# Interface substitutions in a nanobody against a Morganella morganii DUF4431 protein

Target, the DUF4431 domain-containing protein of Morganella morganii: MTLTGTLKRVVFPGPPNYESVEEGDEPEPYWVLFTKAPLTCIKDSPDWGSNDQFQLIVRGDFYSKNQHYLNQQVSVTGEMFYAETGHHHTPVLIDVTAIKGVKVISPSDNH

Starting nanobody (VHH): EVQLVESGGGLVQPGGSLRLSCTASGMLSRIILTGWYRQAPGNQRELAATISSYGRTKYADSVKGRFTISRDKNTVYLQMNSLKPEDTAVYYCHLIDQIPSGIQFEYWGQGTQVTVSS

In silico complex, binder last:
């Protein structure tokens, strides 16, 4: 499954209560893909079409290698699944296998 | 867009004091948590102190009683007293902003060096 959107680092409330950073819960930063519109064309997963925010599940040094994609339009490939634990902060997540930038022709390159 | 600018770092003798400040600029809605992290060479970045929008403070055990965090609007301060060589690190300002939709974004400063040495 490949999704396109803006990649942001979002803070969620973590342990012990998963309710409020202001009240003392640990801030848990995760990367979230924000799609322009809810996904309405996903076959066999109608609930996925009601979501426009997808927390990324990543492995290894993914964050350190891909910092330059934050606040950028990206294309993310992976396996989508429903939230299962308290560390899953969006209803639907993506288990990432690949990421790439979405290129836009720059006005300075326009000849 | 949002920028955090630290100041107040430098070289100081053991037992000395420094006051760090960090001013946030840009489009912020409501700063819900802000504070300071530090990273010594070869170590992971670790919490030094935080202060919430309600005034709740949290300190690393290694700095309790010596460091005091305070906030005035978009500026956060860290008063560091009785400094020790093990306090030598780059100190990073950290801030979490909550926008009206409830989404929370974090921001980091570029860091200011604190060196405690004879």
């Amino acid at each position: 499954m490949t999704l396109t959107g803006t990649l942001k680092r979002v803070v969620f409330p973590g342990p012990p209560n998963y309710e409020s950073v202001e009240e003392g819960d640990e801030p848990e930063p995760y990367w979230v893909l924000f799609t322009k519109a809810p996904l309405t064309c996903i076959k066999d997963s109608p609930d996925w079409g009601s979501n426009d925010q997808f927390q990324l599940i990543v492995r290894g040094d993914f964050y350190s290698k891909n910092q330059h994609y934050l606040n950028q339009q990206v294309s993310v490939t992976g396996e989508m699944f429903y939230a299962e634990t308290g560390h899953h902060h969006t209803p639907v997540l993506i288990d990432v296998t690949a990421i790439k930038g979405v290129k836009v022709i720059s006005p300075s390159d326009n000849h | 867009e949002v920028q955090l600018v630290e100041s107040g770092g430098g070289l100081v003798q053991p037992g000395g004091s420094l006051r760090l400040s960090c001013t946030a600029s840009g489009m912020l809605s409501r700063i819900i948590l802000t504070g300071w992290y530090r990273q010594a060479p070869g170590n992971q970045r670790e919490l030094a102190a935080t202060i919430s929008s309600y005034g709740r403070t949290k300190y690393a055990d290694s700095v309790k009683g010596r460091f005091t965090i305070s906030r005035d609007k978009n500026t956060v301060y860290l008063q560091m007293n009785s400094l020790k060589p093990e306090d030598t690190a780059v100190y990073y300002c950290h801030l979490i902003d909550q926008i009206p939709s409830g989404i929370q974004f974090e921001y980091w400063g570029q860091g200011t060096q604190v060196t405690v040495s004879s």

The site has two parts. An acidic helical segment (target V21, E22 and E23) faces the binder's CDR1 and CDR2 loops, while a strand (target K8 to V11) and nearby target P27 and F34 face CDR3. Numbering is sequential along each chain, without an antibody scheme, and residues not marked as the target's belong to the binder.

All structures and effects on binding are computed estimates, not measurements. Each design is made from the incumbent, the best design so far, and compared with it.

## 1. I32->Y/S53->P

With I32->Y/S53->P, predicted affinity falls far below that of the starting design. I32 lies against target V21 and E22, and S53 hydrogen-bonds to target E22, but the variant cannot be placed reliably. Tyrosine adds bulk and proline removes a hydrogen-bond donor; either could be responsible.

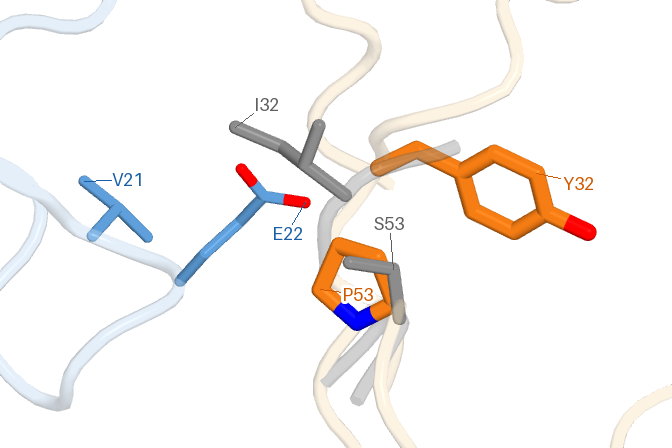
I32->Y/S53->P overlaid on the earlier pose, with old side chains gray, new ones orange, and target V21 and E22 blue. Here and below, any dashes link polar atoms that lie close in one sampled model; the text follows the consensus of the predictions, so the two can differ.

## 2. Y54->K

For Y54->K, predicted binding improves. The CDR2 tyrosine rests against target E22 and E23, whereas lysine contacts target E23 and forms a salt bridge with it. A positive charge probably complements this acidic patch better than a neutral ring. This design becomes the incumbent.

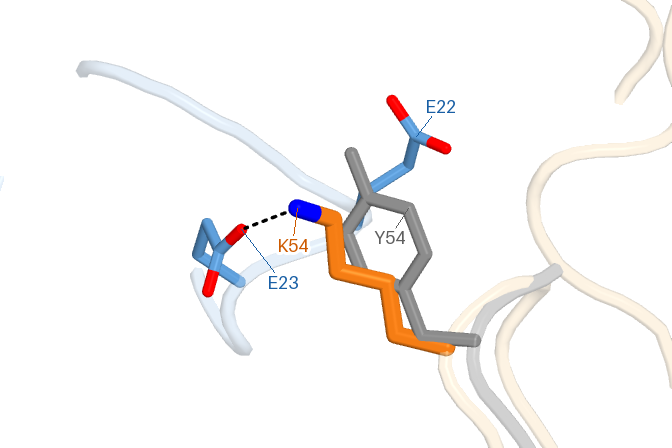
Y54->K beside target E22 and E23.

## 3. I32->F

With I32->F in place, the binder is predicted to fall far short of the incumbent. Isoleucine fits against target V21 and E22, while phenylalanine yields no dependable binding geometry. Both are hydrophobic, so size or shape seems to matter at this CDR1 position.

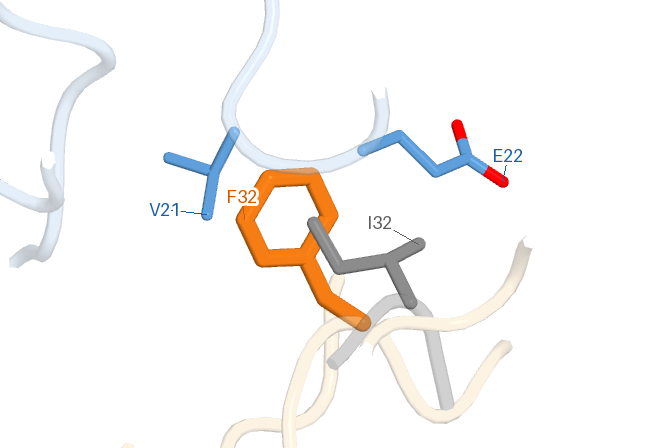
I32->F beside target V21 and E22.

## 4. K54->Y/Q104->S

Here K54->Y/Q104->S lowers predicted binding. Restoring tyrosine gives up the salt bridge to target E23. In CDR3, serine keeps both of glutamine's interactions with target V11, packing and a main-chain hydrogen bond. Given design 2, the lost charge is the likelier cause, although serine is not tested alone.

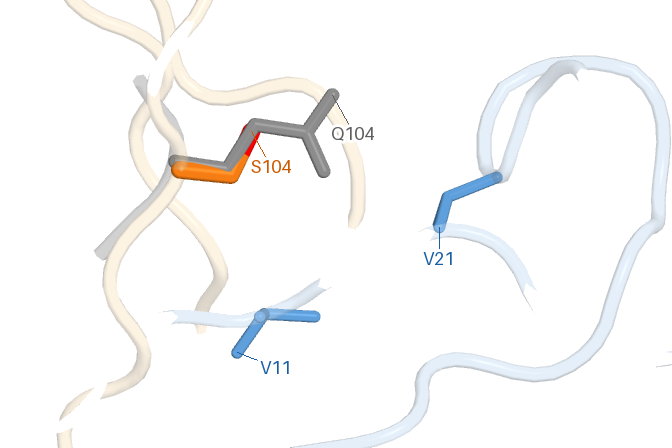
Q104->S beside target V11 and V21.

## 5. L33->K

Modelled affinity decreases with L33->K. The incumbent's CDR1 leucine touches target V21 and P27, and lysine retains only the first. A charged side chain is probably a poorer partner for these nonpolar residues.

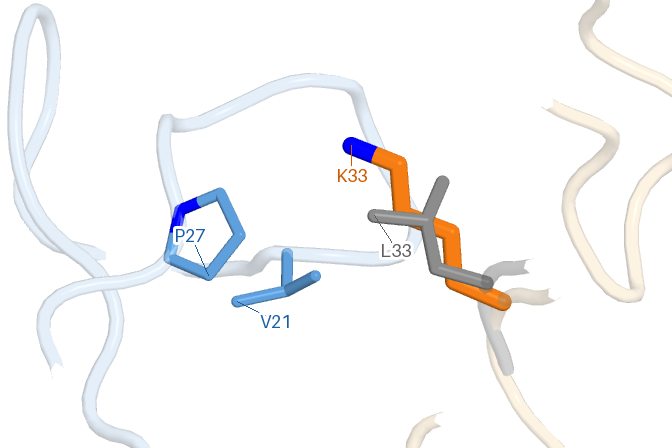
L33->K with target V21 and P27.

## 6. Q104->V

For Q104->V, computed binding deteriorates sharply. Glutamine lies against target V11 and pairs with its backbone; with valine, the complex has no well-defined arrangement. Branching next to the main chain may crowd that pairing, though no contacts are available to confirm this.

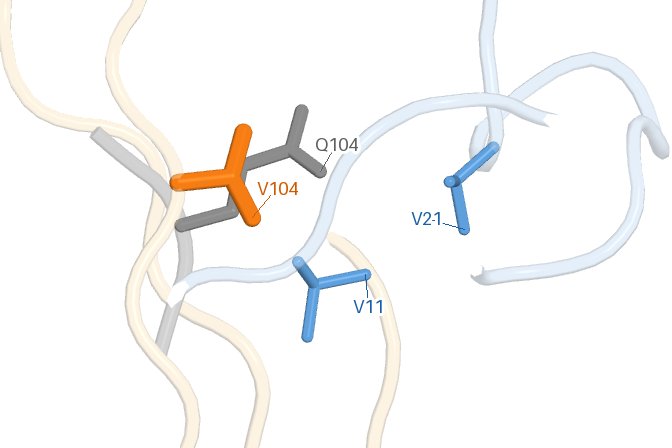
Q104->V with target V11 and V21.

## 7. S53->L

Carrying S53->L, the binder is expected to underperform the incumbent by a wide margin. Serine's hydrogen bond to target E22 disappears, leucine only grazes that residue, and neighboring K54 loses its packing against target E23. This CDR2 position appears to suit a small polar side chain.

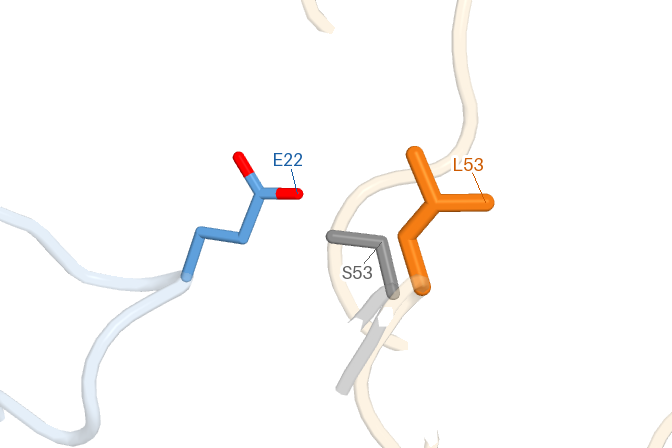
S53->L beside target E22.

## 8. I32->R

Here I32->R greatly lowers predicted binding. Isoleucine's fit against target V21 and E22 gives way to an uncertain placement of the binder. Although arginine could in principle pair with glutamate, charge apparently cannot replace compact nonpolar packing here.

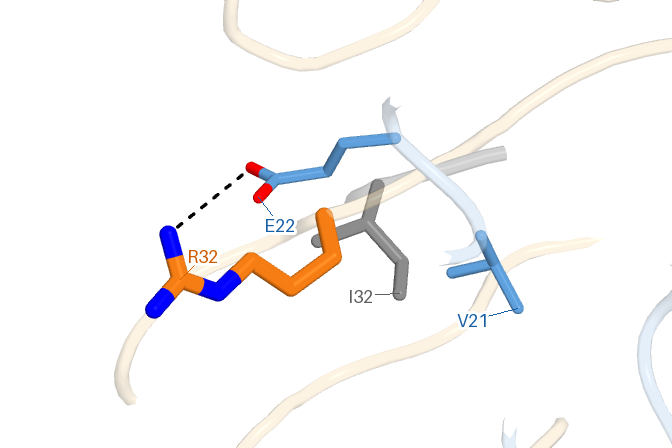
I32->R with target V21 and E22.

## 9. F105->Y

The predicted affinity of F105->Y roughly matches that of the incumbent. The CDR3 phenylalanine contacts target K8, while tyrosine contacts target V10. Trading one packing partner for another seems to bring no net benefit, and F105 stays.

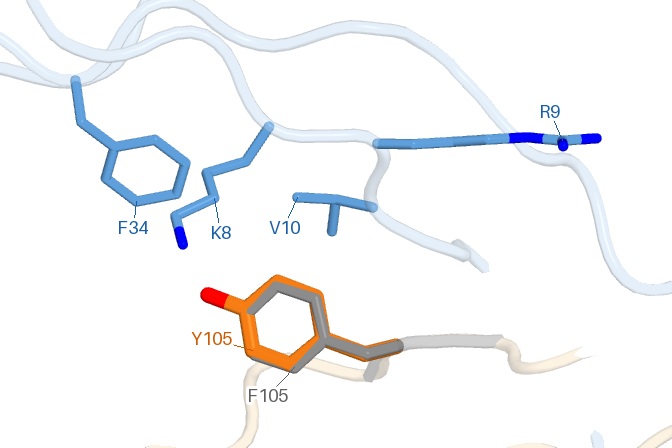
F105->Y among target K8, R9, V10 and F34.

## 10. L33->I/E106->Y

For L33->I/E106->Y, modelled binding deteriorates severely. In the incumbent, L33 touches target V21 and P27, and E106 forms a salt bridge with target R9 while lying against target V11. The variant has no reliable placement. Losing the acid is a plausible cause, but reshaping position 33 may also contribute.

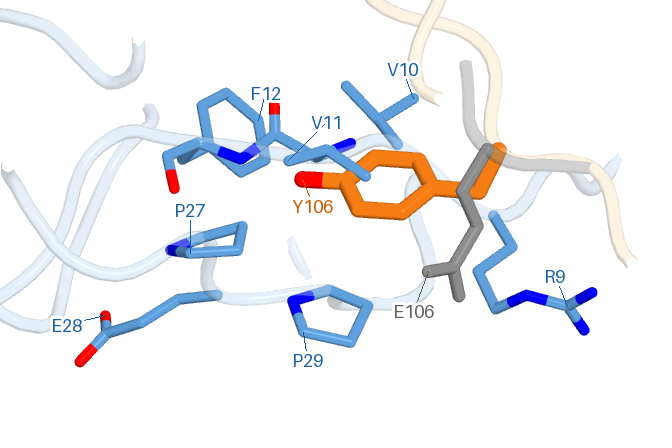
E106->Y overlaid on the earlier pose, near target R9, V10, V11 and P27.

## 11. Q98->K

With Q98->K in place, the binder is predicted to be about level with the incumbent. Both side chains merely brush target E22, so the added CDR3 charge is probably too peripheral to help. Q104 gains a hydrogen bond to the backbone of target V11 without evident benefit. Q98 is retained.

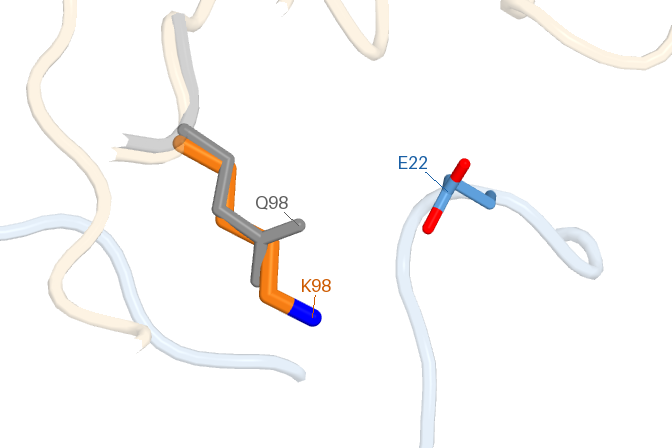
Q98->K near target E22.

## 12. S52->V

Here S52->V lowers computed binding. The CDR2 serine sits against target E22, whereas valine only skims target V21 and E22, and K54 loses its packing against target E23. Gains elsewhere, including a hydrogen bond from R56 to the backbone of target E22, do not compensate. The larger residue may shift how the loop sits.

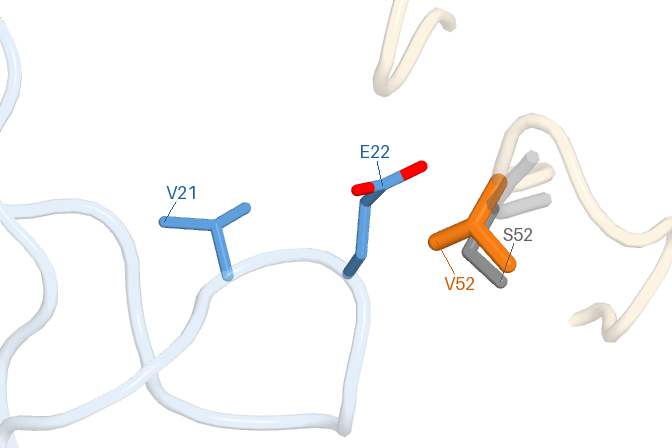
S52->V near target V21 and E22.

## 13. E106->D

Predicted affinity increases with E106->D. Aspartate preserves the salt bridge to target R9 and the contact with target V11, and F105 now reaches target V10. The shorter acid may seat CDR3 better, but that F105 contact also appears in poorer designs, so contacts alone do not explain the gain. This design becomes the incumbent.

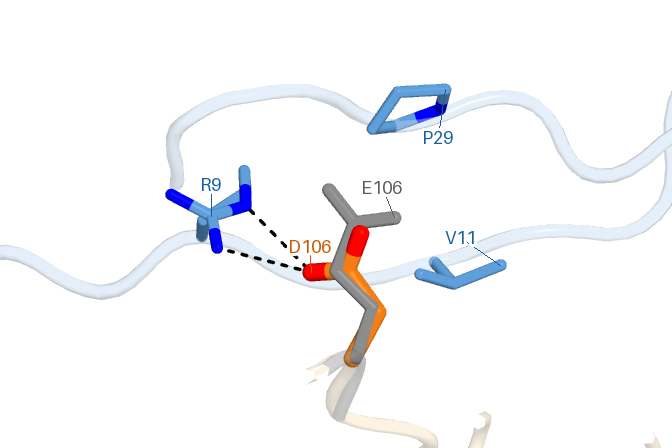
E106->D with target R9, V11 and P29.

## 14. K54->D/I103->K

For K54->D/I103->K, expected binding worsens greatly, and no dependable complex emerges. Aspartate puts a like charge where K54 pairs with target E23, and lysine brings charge to where I103 meets the hydrophobic target V10 and F34. Both look unfavorable, but their effects cannot be separated.

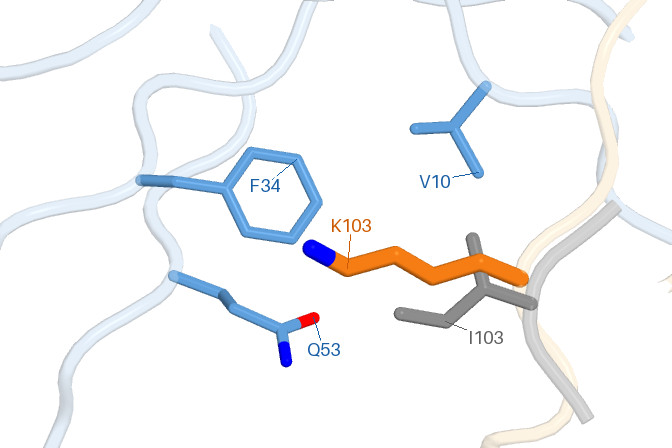
I103->K overlaid on the earlier pose, with target V10, F34 and Q53.

## 15. S29->Y/Q104->L

With S29->Y/Q104->L, the binder is predicted to outbind the incumbent. Leucine keeps the backbone pairing and packing with target V11 and also reaches target V21. R56 and K58 gain hydrogen bonds to the backbones of target E23 and G24, respectively. Position 29 in CDR1 makes no consistent target contact before or after. Broader hydrophobic packing could explain the gain, but neither substitution is tested alone. Both are carried forward.

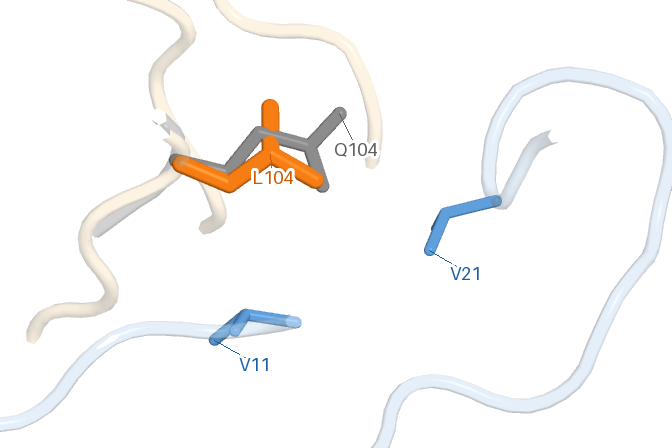
Q104->L with target V11 and V21.

## 16. D106->P

Here D106->P reduces modelled binding. Proline lies along target R9, V10 and V11 but cannot form aspartate's salt bridge, and K58 loses its hydrogen bond to target G24. The added packing apparently does not make up for these polar interactions.

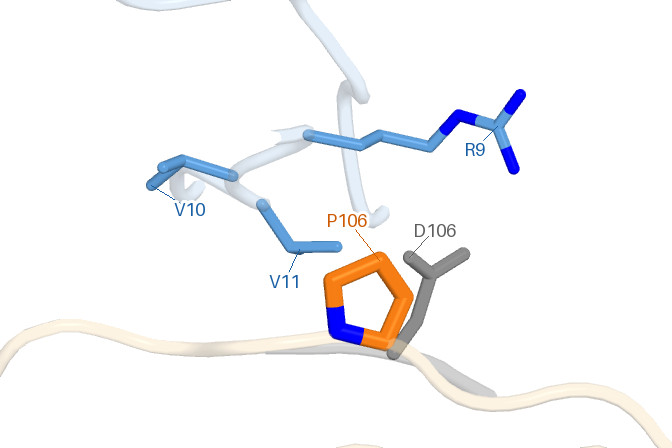
D106->P beside target R9, V10 and V11.

## 17. R30->L/I32->M

Computed affinity drops steeply with R30->L/I32->M. Leucine forfeits R30's salt bridge to target E22 and finds no lasting contact. Methionine still touches target E22, but both it and L33 lose target V21. New contacts between S52 and target E22 do not offset this apparent loosening of CDR1, which either substitution could cause.

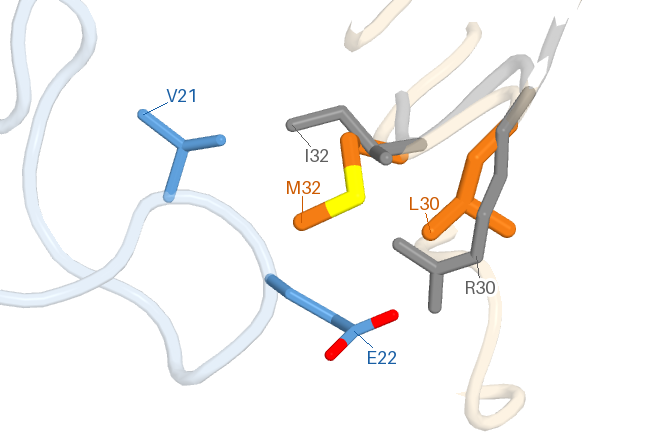
R30->L/I32->M with target V21 and E22.

## 18. I32->K/L104->Y

For I32->K/L104->Y, predicted binding deteriorates sharply. Lysine forms a salt bridge with target E22, but R30 loses its own, and positions 32 and 33 both lose target V21. Tyrosine keeps leucine's contacts and adds target P13. The losses cluster in CDR1, although a cost from tyrosine cannot be excluded.

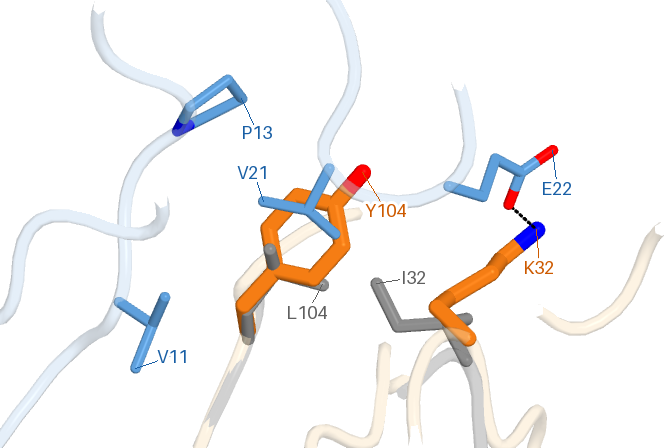
I32->K/L104->Y with target V11, P13, V21 and E22.

## Final design and target preferences

Design 15 is the best overall. It carries S29->Y/Y54->K/Q104->L/E106->D, has a confidently modelled interface, and is predicted to bind far better than the starting nanobody.

Final sequence: EVQLVESGGGLVQPGGSLRLSCTASGMLYRIILTGWYRQAPGNQRELAATISSKGRTKYADSVKGRFTISRDKNTVYLQMNSLKPEDTAVYYCHLIDQIPSGILFDYWGQGTQVTVSS

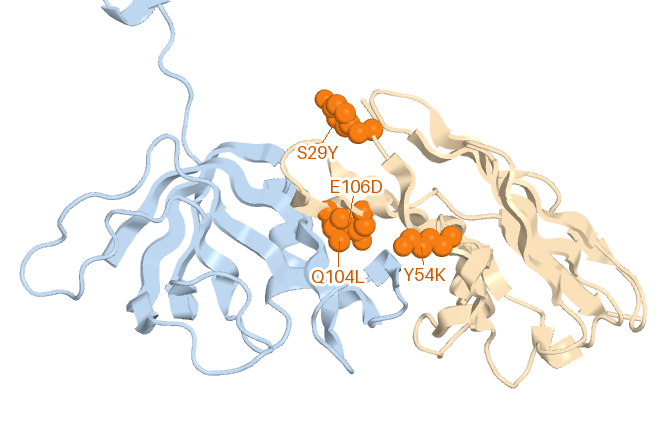
The final complex, with the target pale blue, the binder pale orange, and side chains that differ from the start as orange spheres.

At the acidic helix, the predictions favor positive charges and hydrogen-bond donors around compact hydrophobic packing. R30 and S53 engage target E22, K54 and R56 pair with target E23, and K58 reaches the backbone of target G24. I32 and L33 cover target V21. Every design that replaces I32 fares far worse, and lysine at 33 or larger nonpolar residues at 52 and 53 are also disfavored.

Along the strand, the predictions favor a largely hydrophobic CDR3: I96 against target V11 and P27, I103 against target V10 and F34, and either phenylalanine or tyrosine at 105. Position 104 pairs with the backbone of target V11 and accommodates leucine, but not valine. Opposite target R9, they favor an acid at 106, preferably aspartate, and argue against exchanging that charge for extra packing.